User: A phenylalanine at the very end of the target chain touches several residues of my 66-residue minibinder. The target is an Immunity MXAN-0049 protein domain-containing protein from Sorangium cellulosum.

Target: MQGVKLPPDEAATVKRVVVETPMDEYPDHFMTLHGPVVSRRFIEALSRNGIDNFDGYHARLICPNIEIESYFVWNVVGRIACIDHGRAEYTTYKEKIARIQSLAIDESRTHGAKLFRLDEAPAVLLVAHDVRKAFASLTGVVLTEAEGWSDDHWF

Starting binder: MILLLFQARPPFLPLPSDDPDTIRVRPSGRVPYGLYRRLYDGRDAPPEEQRELVRRIRAEVERRER

Modelled complex:
């Protein structure tokens, strides 16, 4: 995962996503230990807006009172090393980013990419501002300015 | 300008699972994103370290929800 395609046999295995308590509505996007899980509606919205650099691995959402088959484990493909190291503030441990106090992006390195991972911290998903409309009707997802962002925030 | 993509509130709390084809979550009031990001980026860490990080996330969530 983390932008690496799964082997075909793992990709074909339908994942079971167990949500332990019922909800009135299930969001189009949420986080798991295996990465984001998204609805079919989420994928279709991105596709309609020309965003297709991801793999979706079929998942069944298993809730106390319903099963929903229109979900996917979502793997964004493409990592870009675009931290502006002169402006960003971060801490390293064993040559990996351990904490981000203030993120800064060198946009000249993104070359117009619409959706990608931060190469230095692949859990961080980044979106170009000009495609933000693709997410406007979706629930469970927010977009916020990357400049100045700290990973010490709570949801 | 570049934007970050997050989960909205209320977030889902990740839970451990004994089955590699099963992913477990619970709706939660808060999740410490920094701990989650470090767990996700450190997925190849020894299993004991991963379990400890998940335990810390749970404990911190429970502390803030009481």
């Amino acid at each position: 995962m983390q932008g690496v395609k799964l082997p075909p046999d793992e990709a074909a295995t339908v994942k079971r996503v167990v949500v332990e308590t019922p909800m009135d509505e299930y969001p189009d996007h949420f986080m798991t230990l295996h990465g984001p899980v998204v609805s079919r509606r989420f994928i279709e919205a991105l596709s309609r807006n020309g965003i297709d650099n991801f793999d979706g691995y079929h998942a069944r959402l298993i809730c106390p009172n319903i099963e929903i088959e229109s979900y996917f484990v979502w793997n964004v493909v493409g990592r870009i090393a675009c931290i502006d190291h002169g402006r960003a503030e971060y801490t390293t441990y064993k040559e990996k980013i351990a904490r981000i106090q203030s993120l800064a992006i060198d946009e000249s390195r993104t070359h117009g990419a619409k959706l990608f991972r931060l190469d230095e911290a692949p859990a961080v998903l980044l979106v170009a501002h000009d495609v933000r409309k693709a997410f406007a009707s979706l629930t469970g997802v927010v977009l916020t300015e990357a400049e100045g962002w700290s990973d010490d925030h709570w949801f | 300008m570049i934007l970050l993509l997050f989960q909205a509130r209320p977030p889902f709390l990740p839970l451990p699972s004994d089955d590699p084809d099963t992913i477990r979550v619970r709706p939660s009031g808060r999740v410490p994103y920094g701990l989650y990001r470090r767990l996700y980026d450190g997925r190849d860490a020894p299993p004991e370290e991963q379990r400890e990080l998940v335990r810390r996330i749970r404990a911190e969530v429970e502390r803030r929800e009481r």

How do they meet?

Model: The binder's first and third strands pair with target strands, while its first helix lies against the tail ending in that phenylalanine, F155. All structures and outcomes here are computed predictions, and real binding may differ.

User: What about changing the binder's P to V at position 32 and Y to R at position 40?

Model: P32 touches target W154, and Y40 meets target Q2, G35 and A123. This candidate is predicted to bind worse. Both replacements only graze the target, suggesting lost packing.

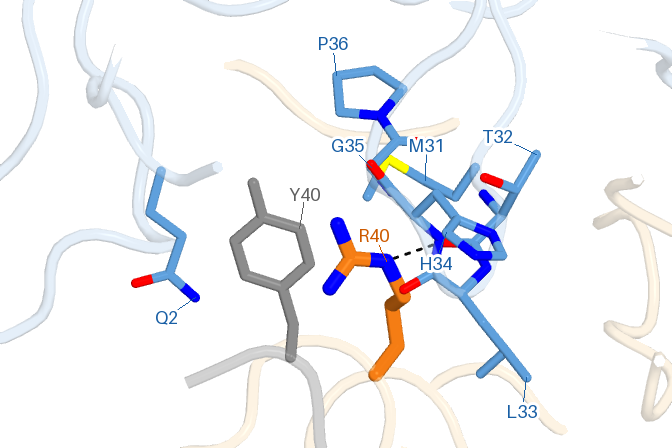
Y to R at position 40 is shown, old side chain gray and new orange, with target Q2, M31 and L33 in blue. Dashes in these pictures mark polar contacts in a single prediction; the discussion ignores those that don't recur across predictions.

User: And R to V at position 24 with Y to E at position 36?

Model: R24 touches target V18, while Y36 covers target M31, T32 and L33. Predicted binding is weaker. V24 reaches target E20, but E36 finds no steady partner, perhaps because its charge suits that largely nonpolar patch poorly.

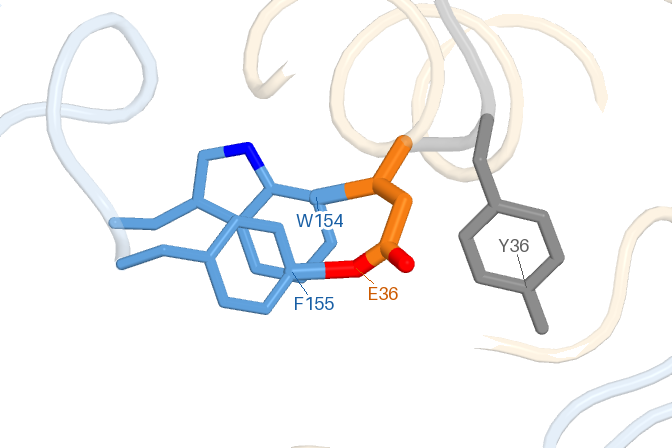
Y to E at position 36 is overlaid near target W154 and F155.

User: A to L at position 8 and R to E at position 43?

Model: A8 hydrogen-bonds to the target backbone at G140, and R43 does so at L33. The modelled interface deteriorates. L8 trades its bond for contact with target V142 and F155, and E43 moves to target M1 and Q2. Either shift could be responsible.

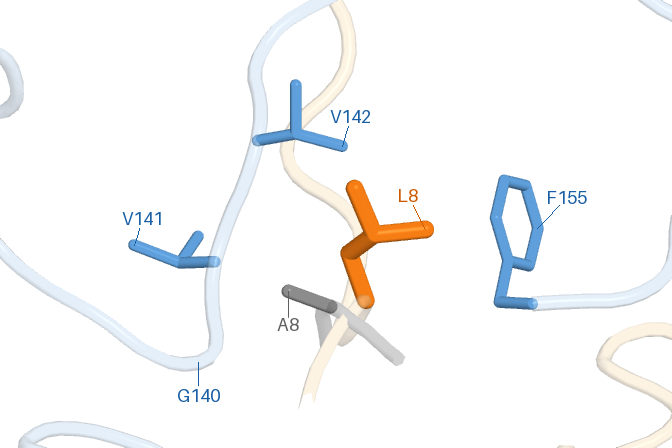
A to L at position 8 appears with target G140, V142 and F155.

User: D to M at position 21 and R to K at position 24?

Model: D21 forms a salt bridge with target K15, and R24 rests on target V18. Predicted binding is about the same. M21 loses the bridge but keeps a backbone bond to target R16, which may matter more.

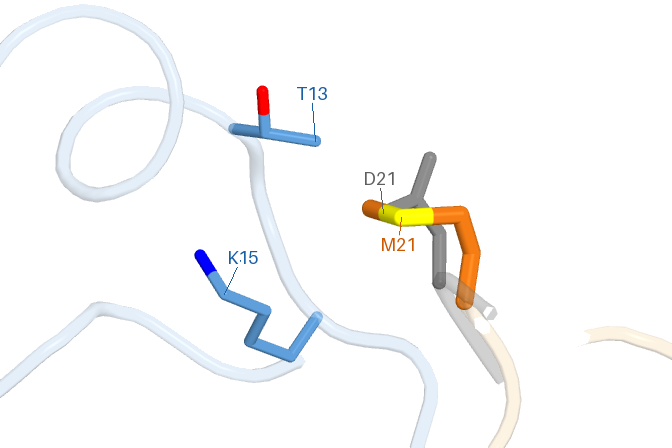
D to M at position 21 appears with target T13 and K15.

User: R to E at position 9 and D to F at position 41?

Model: R9 touches target F155, and D41 meets target A121 and A123. The modelled interface holds level. E9 only brushes its partner, while F41 lies against target A121 and V124, possibly compensating.

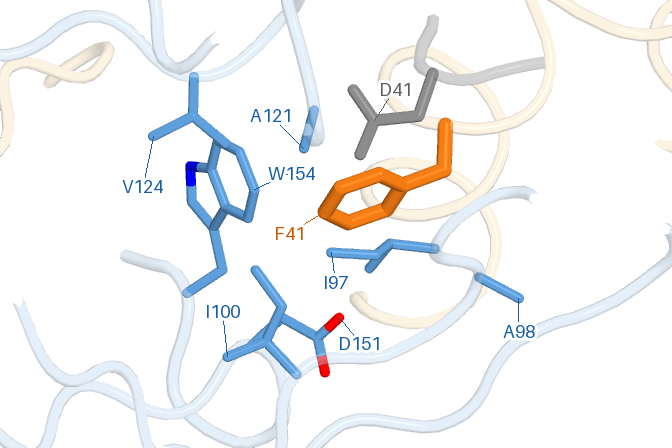
D to F at position 41 is overlaid near target A121 and V124.

User: What about I to H at position 2 and I to R at position 23?

Model: I2 nestles among target I105, F116 and L126, and I23 against target V17, T32 and H34. Predicted binding is far weaker. No reliable pose emerges, so contacts cannot explain it, though polar side chains plausibly disrupt this packing.

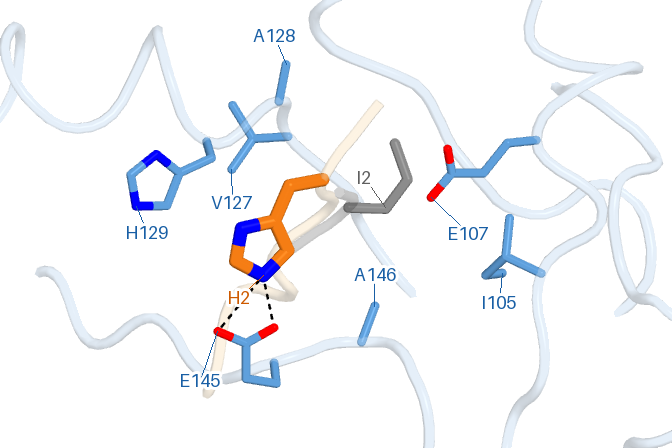
I to H at position 2 appears with target I105, E107 and A146.

User: A to I at position 8, alone?

Model: A8 sits against target G140 and V141. The mutation is predicted to destabilize the complex. The pose is uncertain, but a branched side chain may be too bulky here.

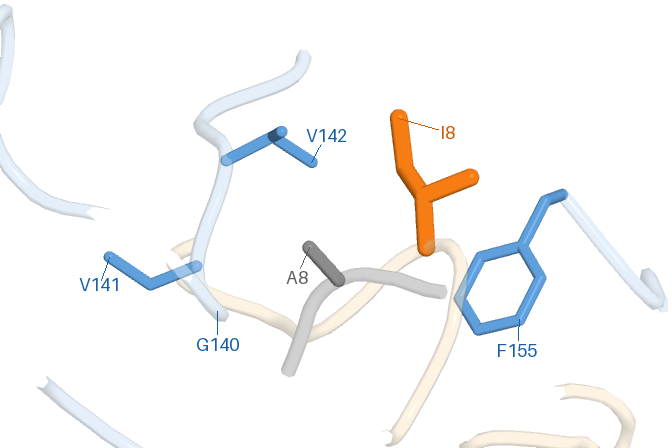
A to I at position 8 appears with target G140 and V141.

User: A to V at position 8 with R to Y at position 43?

Model: The original residues bond to the backbones of target G140 and L33, respectively. This candidate is predicted to bind worse. V8 keeps its bond and adds target V142, while Y43 has no lasting contact. Branching at 8 or the bond lost at 43 could explain it.

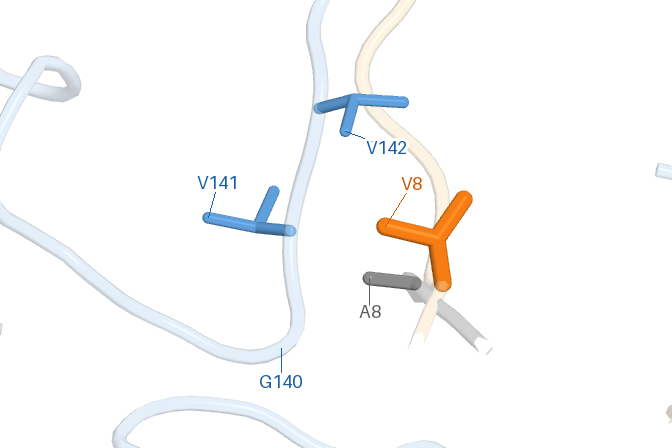
A to V at position 8 appears with target G140, V141 and V142.

User: F to A at position 6 and R to V at position 37?

Model: F6 touches target V142, T144, W149 and F155, and R37 pairs with target D151. Predicted binding hardly changes. A6 keeps its backbone bond, V37 meets target A123 and W149, and binder R38 takes over the salt bridge, perhaps offsetting the lost ring.

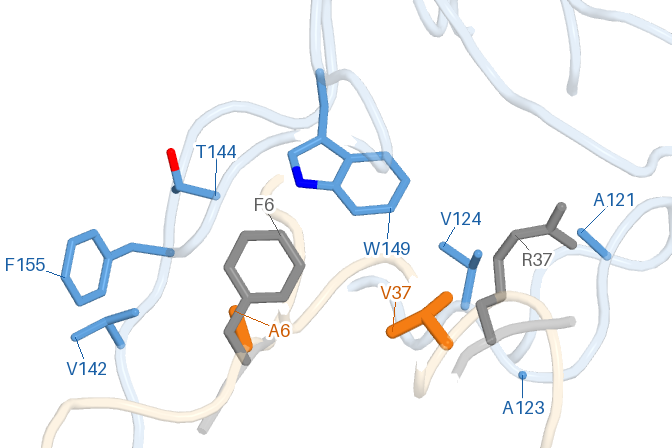
F to A at position 6 and R to V at position 37 appear with target A123, V142 and W149.

User: M to H at position 1 and L to I at position 5?

Model: M1 touches target H129 and E145, while L5 sits among target W74, V127 and F135. The candidate is predicted to bind about as well, so the start remains the working design. H1 makes little contact, and I5 takes up binder L4's partners, including target L126 and W149, suggesting the strand slips by one residue.

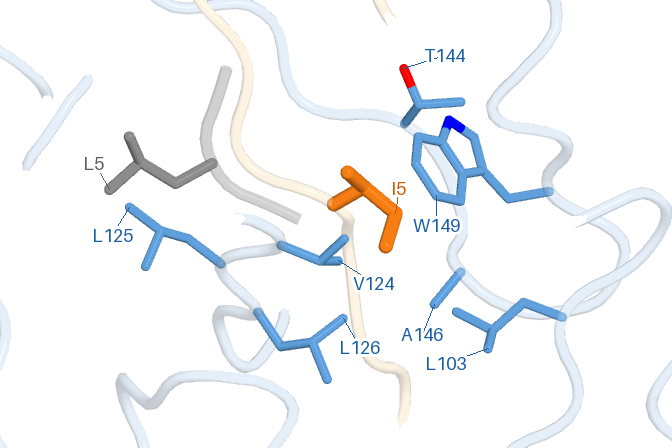
L to I at position 5 is overlaid near target L126, T144 and W149.

User: F to H at position 6 and G to A at position 29?

Model: F6 lies across target V142, T144, W149 and F155, and G29 skims that same F155. The modelled interface improves, making this the working design. H6 retains most of the ring packing and adds a hydrogen bond to target T144. That may explain the gain, although A29, still making little contact, could contribute.

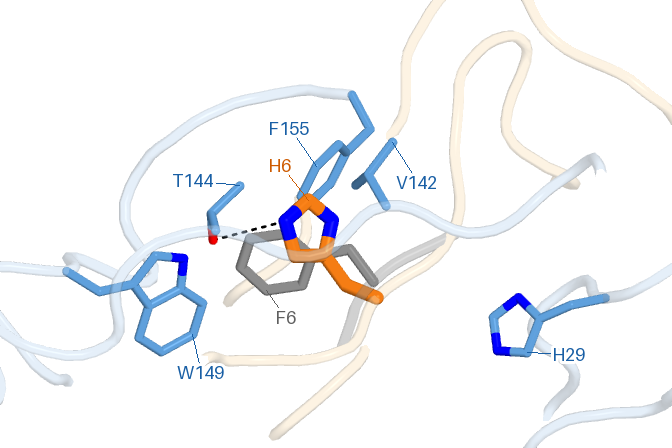
F to H at position 6 appears with target V142, T144 and F155.

User: P to G at position 20 and D to N at position 21?

Model: P20 grazes target K15 and H34, while D21 touches target T13 and pairs with K15. Predicted binding is weaker. N21 keeps only the backbone bond to target R16. Since methionine lost the salt bridge without evident cost, glycine's flexibility or the lost T13 contact seems likelier to matter.

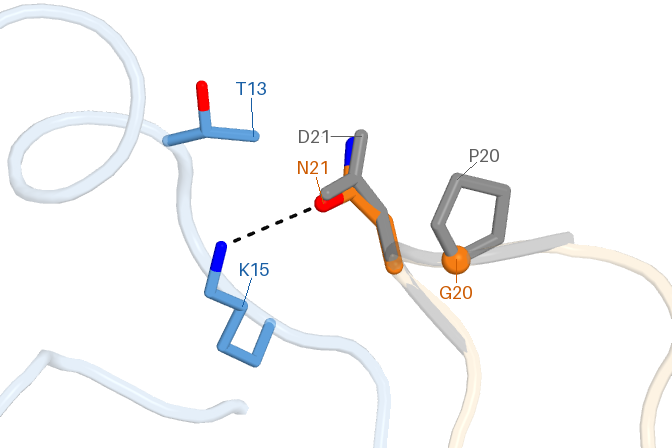
P to G at position 20 and D to N at position 21 appear with target T13 and K15.

User: Y to E at position 40 and D to K at position 41?

Model: In the working design, Y40 hydrogen-bonds to target Q2 and R117, and D41 touches target A121 and A123. The pair is predicted to destabilize the complex. E40 meets target M31 and A123, and K41 bonds to the target backbone at I97 and A98. Losing tyrosine's contacts may be the cost.

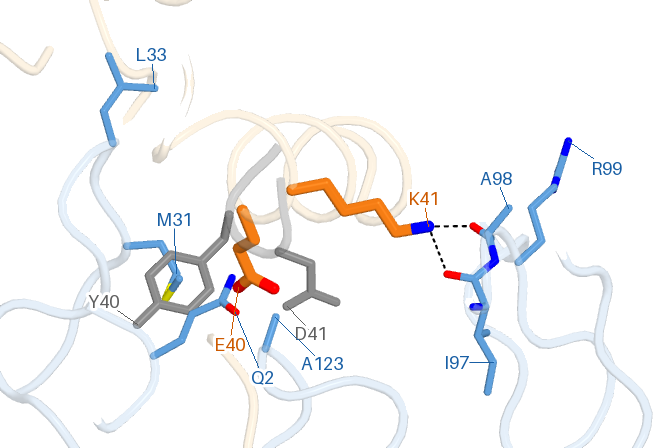
Y to E at position 40 and D to K at position 41 appear with target Q2, M31 and A98.

User: I to L at position 2 and Y to W at position 40?

Model: I2's partners include target I105, E107 and L126, and Y40's include target Q2 and R117. The modelled interface deteriorates. L2 loses target E107 and L126, while W40 shifts toward target T32 and L33 without the R117 bond. Exact shape may matter at either position.

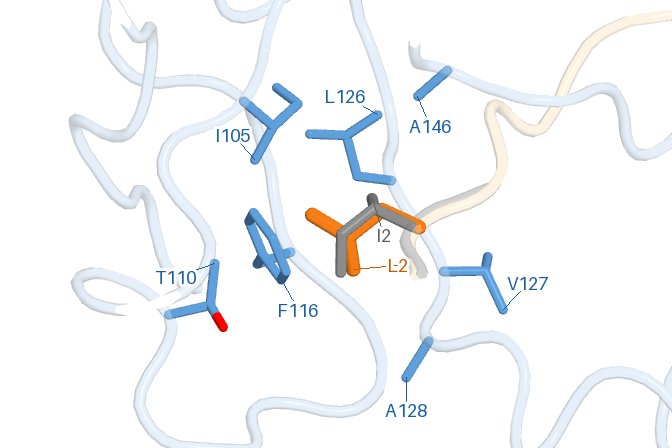
I to L at position 2 appears with target I105, F116 and L126.

User: L to F at position 3 and Y to L at position 33?

Model: L3 lies against target H129, L143 and E145, and Y33 against target W149, D151 and F155. Predicted binding is stronger, and both mutations join the working design. F3 additionally reaches target R132, while L33 has no stable contact at this stage. An aromatic ring beside arginine may help, though neither mutation is tested alone.

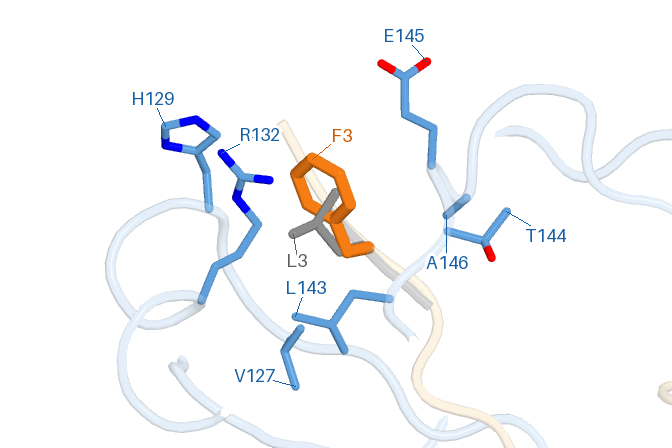
L to F at position 3 appears with target H129, R132 and L143.

User: F to L at position 12?

Model: F12 covers target V19, M23, P27 and F30. This candidate is predicted to bind far worse. L12 keeps only M23 and F30, suggesting that this hydrophobic patch needs the broad ring.

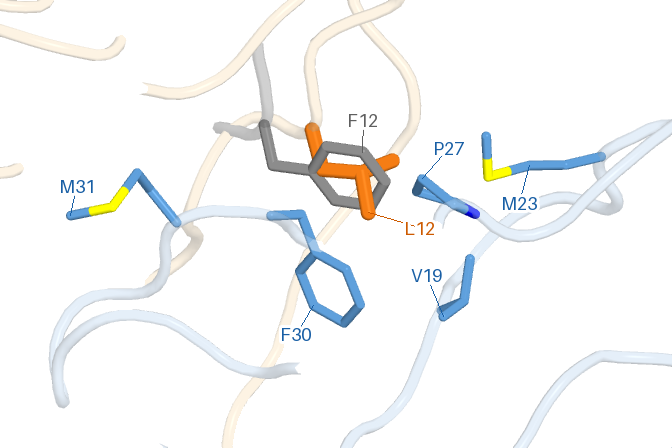
F to L at position 12 appears with target V19, M23, P27 and F30.

User: D to K at position 41, alone?

Model: D41 still touches target A121 and A123. The mutation is predicted to stabilize the complex and is kept. K41 forms a salt bridge with target D151 and lies along target W154, so its charge and length probably suit the acidic tail. This hints that E40 caused the earlier pair's loss, although the working design has since changed.

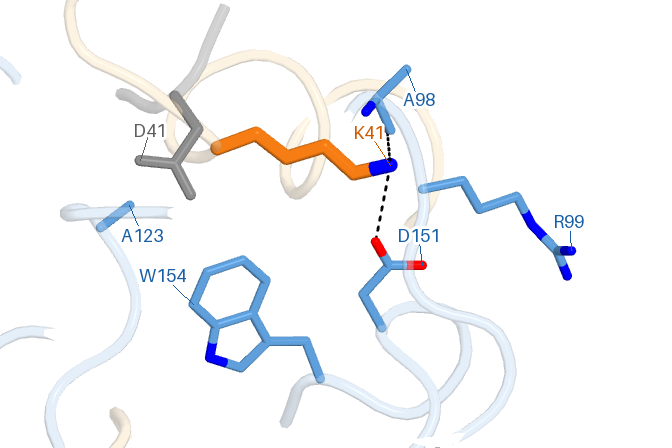
D to K at position 41 is overlaid near target A123, D151 and W154.

User: Which design is best overall?

Model: The one carrying F3, H6, A29, L33 and K41, which is predicted to bind far better than the start, with a confidently modelled interface.

Final binder: MIFLLHQARPPFLPLPSDDPDTIRVRPSARVPLGLYRRLYKGRDAPPEEQRELVRRIRAEVERRER

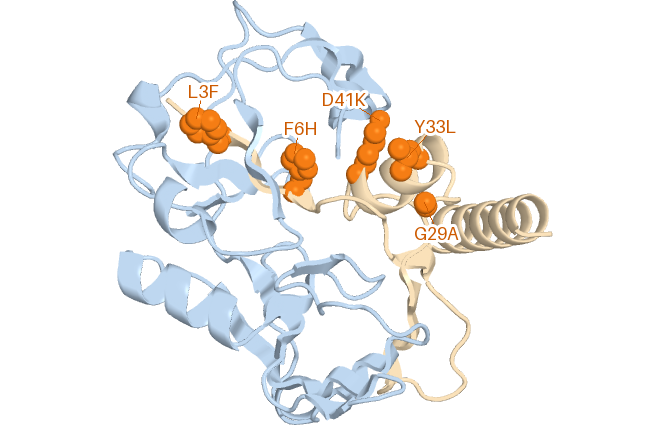
The final complex shows the target in pale blue, the binder in pale orange and the mutated side chains as orange spheres.

User: What does this target want from a binder?

Model: The predictions favor paired strands carrying hydrophobic side chains at binder positions 2 to 5 and 23, a small alanine at 8, and phenylalanine at 12. On the helix, they favor tyrosines at 36 and 40 and a lysine at 41 facing target D151. Phenylalanine at 3 and a hydrogen-bonding histidine at 6 also look useful.

They disfavor bulk at 8, a smaller side chain at 12, polar replacements at 2 and 23 together, and charges at 36 or 40. Only the preferences at 8, 12 and 41 rest on single mutations; the others are inferred from paired changes or contacts.